Interviewer: What surface of the target does the binder cover?

Designer: The target is an ArsR family transcriptional regulator from Jannaschia faecimaris. The binder lies across a mostly helical surface made from the start of the chain, a middle helix and a long helix near the end. Leucines and aromatic side chains make much of it hydrophobic, with arginines alongside. The structures and outcomes here are all computed, so every statement about binding is a prediction with no measured affinity behind it.

Interviewer: These are the sequences.

Target: MQVLRLLAEPERHFGHQWSADAVEFGVCMTMITEELGVAQPTASKHLDILKQAGFITVRRHQKRSYCKRDEQAITNYLNWLQQELSLQSES

Starting minibinder, 88 residues: SSEFERRVERVAARFERAARRAKSERSRSGLRRLKRAVREFASGSIDLQAFARRTGAILGELDPEDRDDALEILARFVPVIKEHRRAQ

Computed backbone of the complex, before any changes:
């Protein structure tokens, strides 16, 4: 299940989204679920894992949830790994 | 615990499957090194700082699509690490 790959090219995979601009606003969770081709609870759990890790953001609009990659948070996660070595080596 | 070990092996298996899908030798090697790093951390062979340094370096070497796959797998491992540290 490769949500981050799909969200790296939102216009390519979700450019047909009618409810909001897939690039600017984000991709509706229902459309991500359909593209993954898995049961909705399975997709929802995976999206929650990515949200909790900080790799995607979820925003609500008109009773729908929209997902985007969080490139700054992904970069921050990588920096956090290095910070554990560099800044906390003496703790 | 046997639950910790099962969760670790599921993460390791995900890295191996990703390595088998990778198109470049660089990504295949990096993903298998991530698999080994998870196991070494779980066995106590390396500490969290060594694990973080190694995984950060490997992630920087992967092709972008394979790095995305590795990040999704690591997202599943973060809760395993947190629960393990609390039990110590």
């Amino acid at each position: 299940m490769q949500v981050l790959r799909l969200l790296a090219e939102p216009e390519r995979h979700f450019g047909h989204q009618w409810s909001a601009d897939a690039v600017e606003f984000g991709v509706c969770m229902t459309m991500i679920t359909e593209e993954l081709g898995v049961a909705q609870p399975t997709a929802s759990k995976h999206l929650d894992i990515l949200k909790q890790a900080g790799f995607i953001t979820v925003r609500r609009h008109q009773k729908r949830s929209y997902c985007k990659r969080d490139e700054q948070a992904i970069t921050n996660y990588l920096n956090w790994l290095q910070q554990e070595l560099s800044l906390q080596s003496e703790s | 615990s046997s639950e910790f070990e099962r969760r670790v092996e599921r993460v390791a298996a995900r890295f191996e499957r990703a390595a088998r899908r990778a198109k470049s030798e660089r990504s295949r090697s990096g993903l298998r090194r991530l698999k080994r790093a998870v196991r070494e951390f779980a066995s106590g062979s390396i500490d969290l700082q060594a694990f973080a340094r190694r995984t950060g370096a490997i992630l920087g070497e992967l092709d972008p699509e394979d790095r995305d796959d590795a990040l999704e797998i690591l997202a599943r491992f973060v809760p395993v690490i947190k629960e393990h540290r609390r039990a110590q």

How do they meet?

Designer: The binder's helix 3 rests against target L78, L81 and L85. Its helix 4 runs past target L4, R5, H46, I49, F55, R69 and Y77. Each variant is made from the best design so far, the baseline, and compared with it.

Interviewer: What does R21E/E65L/E72D do?

Designer: It is predicted to weaken binding, and the binder has no reliable placement. In the baseline, binder R21 in helix 1 only grazes target Q2. In helix 4, E65 makes a backbone hydrogen bond to target R5, while E72 hydrogen-bonds to target H46 and the backbone of V3 and L4. A shorter aspartate may not reach those partners, but the three edits cannot be separated.

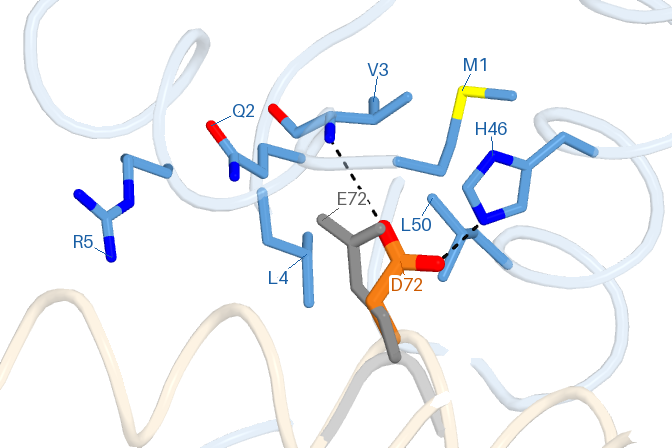
E72D near target V3, L4 and H46, with the old side chain gray, the new one orange and target residues blue. Each close-up shows one of several predicted models, with close polar atoms joined by dashes; the description keeps to bonds found in a majority of the models.

Interviewer: And G56A/D68E/L71Y?

Designer: Predicted binding is reduced, with the docking left uncertain. Binder G56 in helix 3 only brushes target L81. In helix 4, D68 forms a salt bridge with target R69, and L71 nestles against target F55 and Y77. Every replacement is larger, so crowding is plausible, though no one edit can be blamed.

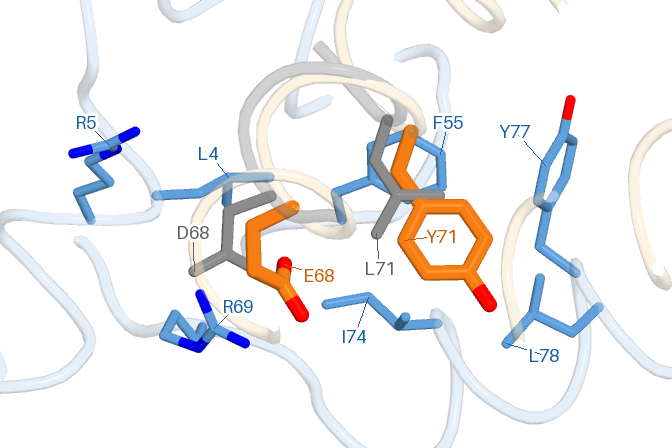
L71Y and D68E, with the variant laid onto the earlier pose, near target L4, F55, R69 and Y77.

Interviewer: What about E72V alone?

Designer: The modelled interaction gets weaker, and no dependable pose emerges. Besides its hydrogen bonds, binder E72 lies against target Q2, L4 and L50. Backbone NH groups at the start of a helix lack partners within that helix, so a carboxylate suits them well. Valine is shorter and cannot accept those bonds, which probably explains the loss.

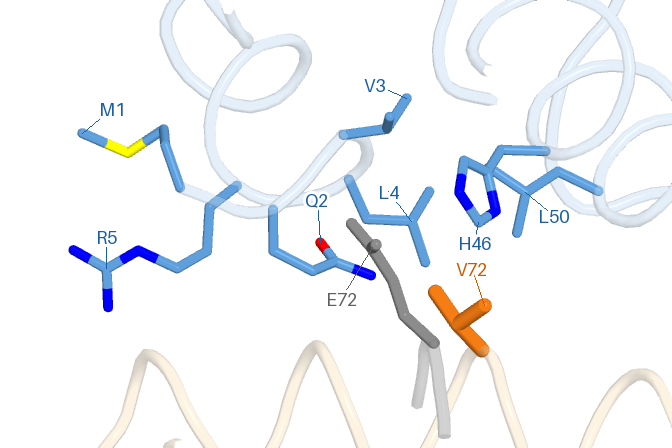
E72V with target Q2, V3, L4, H46 and L50.

Interviewer: How does K82R, further along helix 4, fare?

Designer: It is predicted to be neutral. Neither lysine nor arginine at this binder position keeps a lasting contact with the target, and the charge is the same. The starting design remains the baseline.

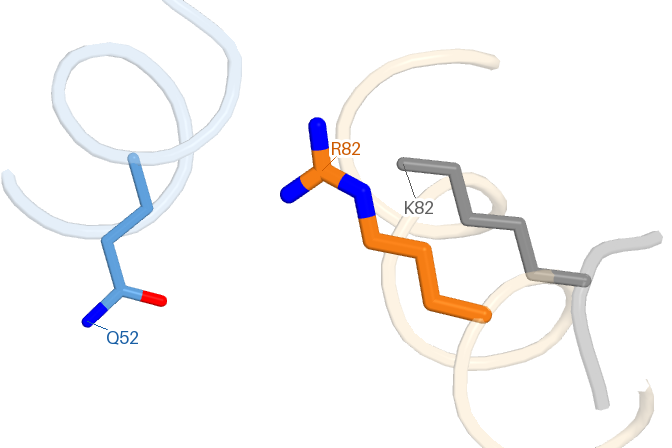
K82R with target Q52.

Interviewer: What happens with L71V?

Designer: The calculation disfavors it, and cannot place the binder with confidence. Binder L71 reaches the aromatic rings of target F55 and Y77. Valine is also hydrophobic, but it is shorter and branches next to the backbone, which suits a helix less well. The position seems to need leucine's reach and shape.

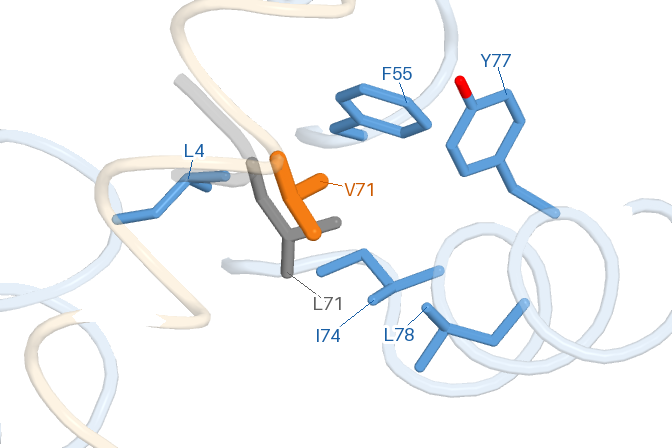
L71V among target L4, F55, I74, Y77 and L78.

Interviewer: And T55E, in helix 3?

Designer: It is predicted to strengthen binding. Binder T55 makes only glancing contact with target L81, whereas the longer glutamate hydrogen-bonds to target Y77, whose hydroxyl is a good partner for a carboxylate. Binder V78 also comes to rest against that tyrosine. The new bond is a likely source of the gain, and T55E enters the baseline.

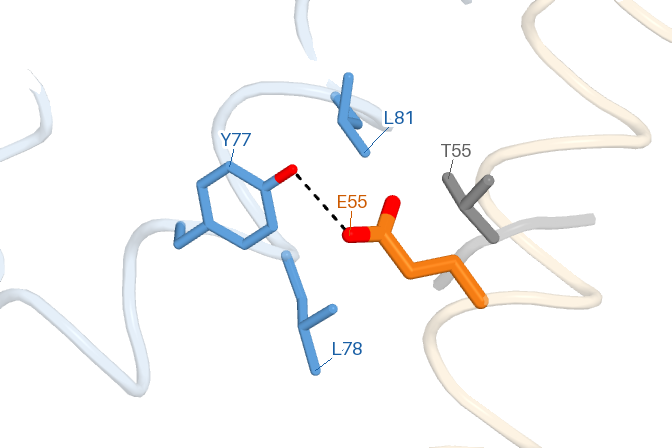
T55E beside target Y77, L78 and L81.

Interviewer: What comes of D69Q/A75G/R76F?

Designer: Predicted binding is greatly reduced, and the arrangement of the complex becomes unclear. All three lie in helix 4. In the baseline, binder D69 pairs with target R5, A75 touches target F55, and R76 hydrogen-bonds to target H46 while leaning on I49. The variant removes both charges and puts a flexible glycine in a helix. Any of these could contribute.

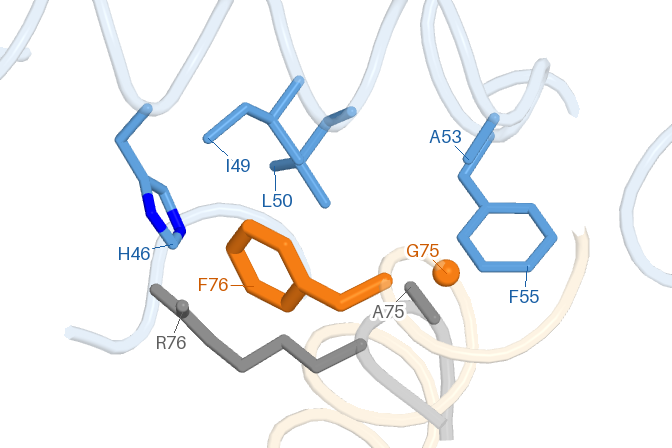
A75G and R76F near target H46, I49, L50 and F55.

Interviewer: How about E25S/G60L/R76V?

Designer: The modelled interaction gets stronger, and all three edits are kept. Binder position 25, in a loop, has no regular target contact before or after. In helix 3, L60 reaches target Q82, where glycine had no steady partner. V76 gives up arginine's hydrogen bond to target H46 and only skims I49.

Elsewhere, binder E55 settles against target L81, while binder E65 loses its backbone bond to target R5 and binder V78 leaves target Y77. Leucine may help by adding contact and steadying the helix, but its share is unknown. The bond from binder R76 is evidently dispensable in this combination.

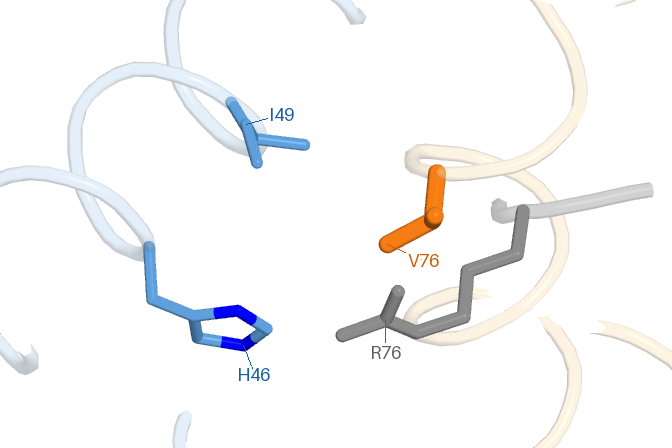
R76V beside target H46 and I49.

Interviewer: What does L59M do in helix 3?

Designer: Predicted binding is essentially unchanged. Binder L59 touches target L78, and methionine does not hold that contact. Meanwhile binder L71 gains contact with target L4, and binder E72 no longer lies snugly against target H46. These shifts may offset one another, and the baseline keeps leucine.

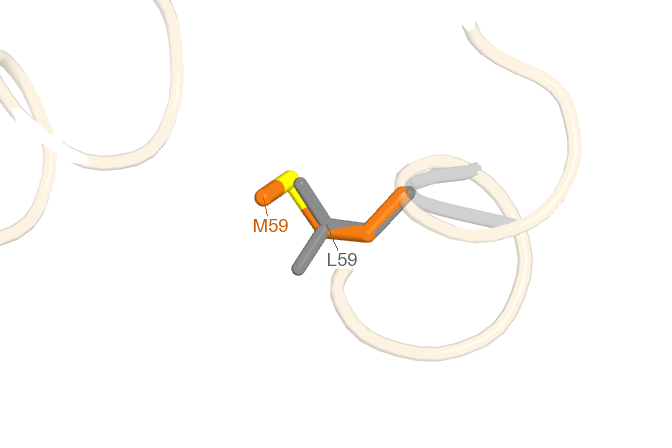
L59M, with the old binder laid onto the new pose and no target residue near enough to be drawn.

Interviewer: And P79Q, in helix 4?

Designer: It is predicted to be beneficial, and is carried forward. Neither residue holds a steady target contact in this comparison, so direct contacts don't explain it. Elsewhere, binder R53 now meets target Q88, and binder R67 meets target L78. Proline lacks the backbone NH used in helical hydrogen bonding, so replacing it may let the helix sit better.

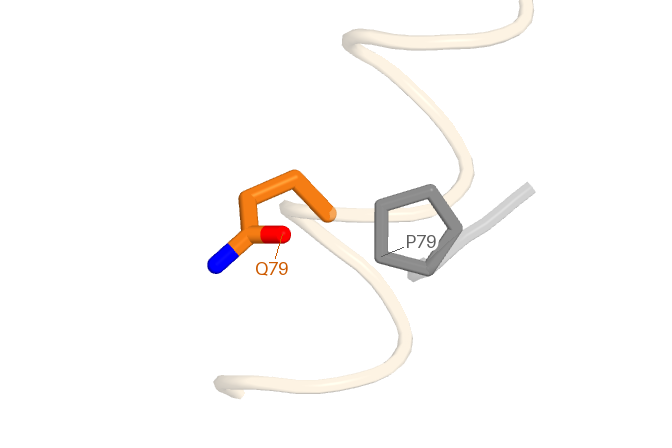
P79Q, with no target residue close enough to be shown.

Interviewer: What is the result for A75Y?

Designer: It is strongly disfavored by the calculation, which finds no convincing way to dock the binder. The methyl group of binder A75 sits directly against target F55. A tyrosine ring probably cannot fit there without pushing helix 4 away from the surface.

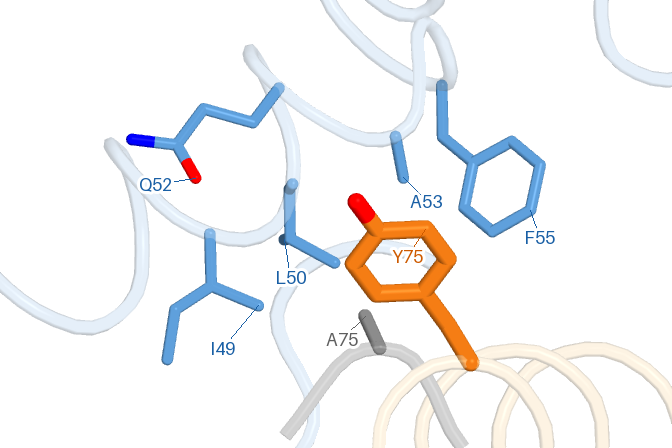
A75Y near target I49, L50, A53 and F55.

Interviewer: What about R53D, in helix 3?

Designer: It is predicted to weaken binding a great deal. Binder R53 lies against target Q88, and aspartate makes a hydrogen bond to the same residue, so the contacts do not account for the drop. Reversing the charge near the target's acidic E84 might matter, as might aspartate's poor fit to helices. A new hydrogen bond is no guarantee of a gain.

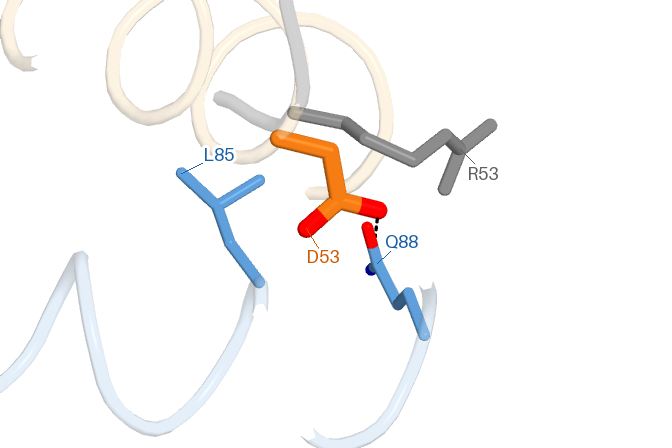
R53D with target L85 and Q88.

Interviewer: And Q49R, in the same helix?

Designer: Predicted binding is improved. Binder Q49 has no consistent partner, while arginine forms a salt bridge with target E84. Its length and positive charge appear to bring an acidic residue at the edge of the site into use. Q49R joins the baseline.

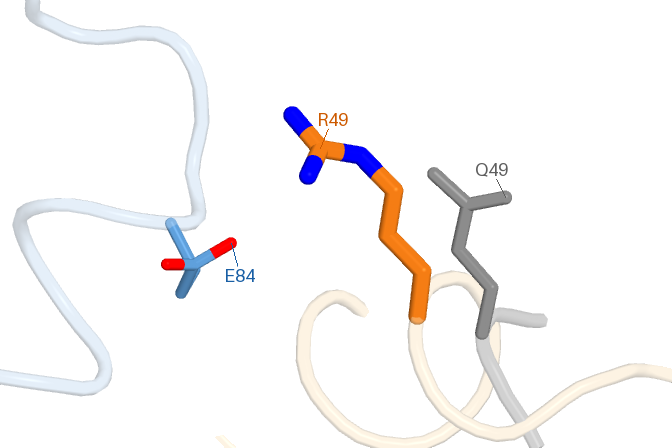
Q49R and target E84.

Interviewer: How does A52E/L71P/Q79D turn out?

Designer: It is predicted to be highly deleterious, and no trustworthy pose remains. In the current baseline, binder A52 touches target W80, L71 touches target F55 and Y77, and Q79 now touches target I49. The variant puts acids beside hydrophobic side chains and a proline inside helix 4. The proline is a natural suspect, but it is not tested alone.

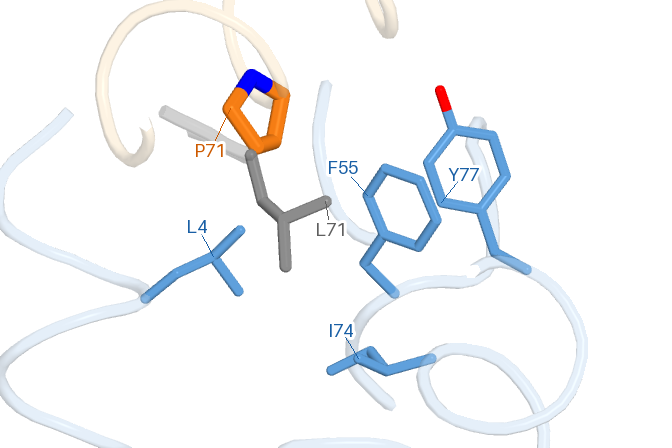
L71P among target L4, F55, I74 and Y77.

Interviewer: What does A75F give?

Designer: The modelled interaction gets much weaker, and the binder's position is again unresolved. Phenylalanine might seem a good partner for target F55, but it fares like tyrosine. That points to ring bulk, rather than tyrosine's hydroxyl, as the likely problem in the space binder A75 occupies.

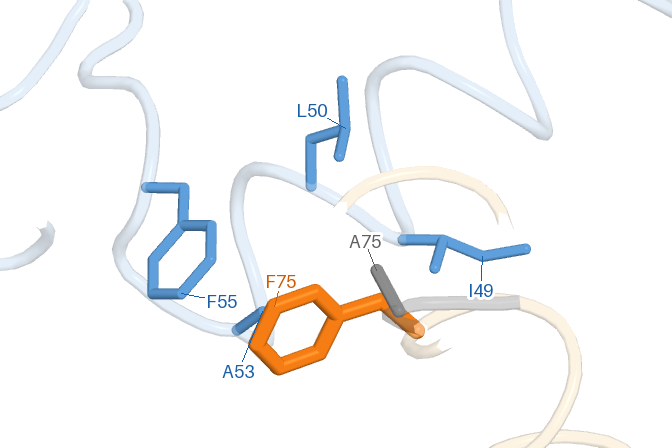
A75F near target I49, L50, A53 and F55.

Interviewer: What about L59M on the current baseline?

Designer: It is again predicted to be neutral. This time methionine keeps leucine's contact with target L78, and binder A57 picks up target L85. The position seems to tolerate either hydrophobic side chain, and leucine stays.

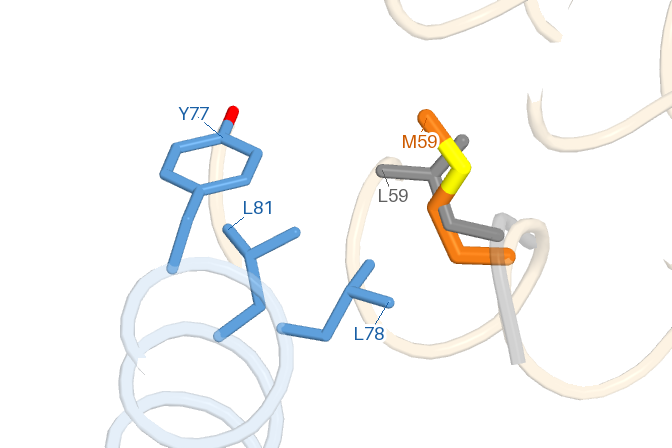
L59M beside target Y77, L78 and L81.

Interviewer: And D69A?

Designer: It is predicted to weaken binding. Alanine cannot replace the salt bridge from binder D69 to target R5, and makes no lasting contact of its own. Binder D66 loses its bridge to R5 too, suggesting that D69 helps hold the arginine where both acids can reach it.

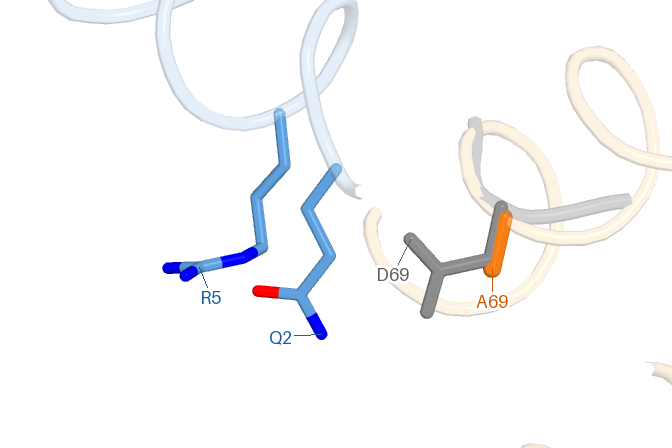
D69A with target Q2 and R5.

Interviewer: What does D68E do by itself?

Designer: Predicted binding is sharply reduced. Glutamate keeps the salt bridge to target R69 but loses aspartate's close fit against target L4 and R5. Binder L59 also leaves target L78, and binder D66 loses its bridge to target R5, although binder R49 gains contact with target S89. The extra methylene probably shifts the binder, so matching the charge is not enough.

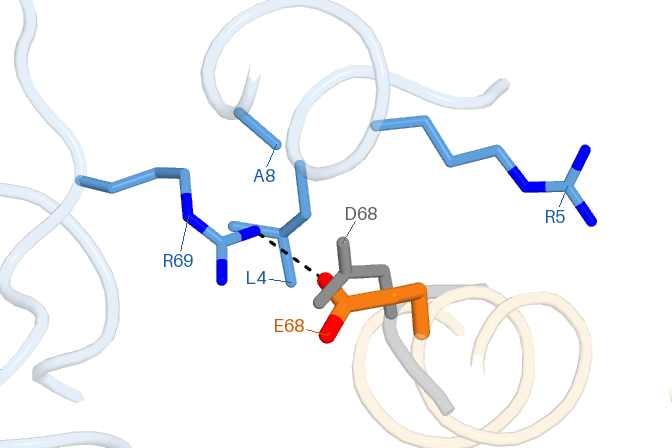
D68E among target L4, R5, A8 and R69.

Interviewer: Which design is best overall?

Designer: The one carrying E25S/Q49R/T55E/G60L/R76V/P79Q. Its predicted binding is far better than the starting design's, and its interface is modelled with confidence.

Final sequence: SSEFERRVERVAARFERAARRAKSSRSRSGLRRLKRAVREFASGSIDLRAFARREGAILLELDPEDRDDALEILAVFVQVIKEHRRAQ

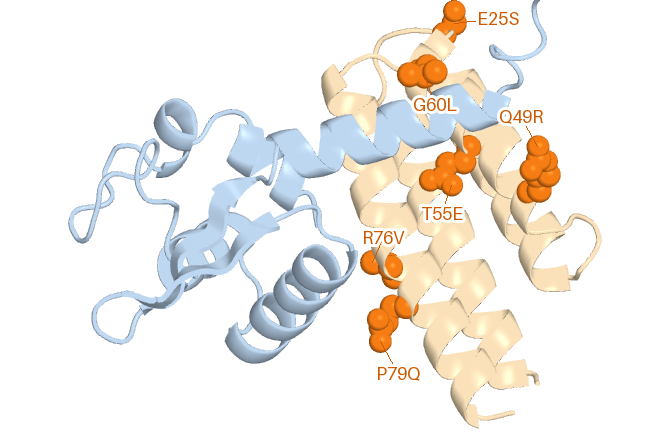
The final complex, with the target pale blue, the binder pale orange and the side chains that differ from the start as orange spheres.

Interviewer: So what does this target want from a binder?

Designer: The predictions favor an acidic stretch on helix 4 with closely fitted side chains. Binder D66 and D69 pair with target R5, and a short D68 fits against target L4 while pairing with R69. Binder E72 bonds to target H46 and the backbone of V3 and L4. Beside these, the binder needs leucine at 71 against target F55 and Y77, and a small alanine at 75.

On helix 3, the calculations favor binder E55 for target Y77, R49 for target E84, and leucine or methionine at 59 near target L78. Binder L60 adds contact with target Q82, though its benefit is seen only in combination. In helix 4, glutamine is preferred to proline at 79.

The changes to avoid on the binder, by these predictions, are aromatic rings at 75, valine at 71 or 72, a longer acid at 68, loss of the acid at 69, and aspartate in place of arginine at 53.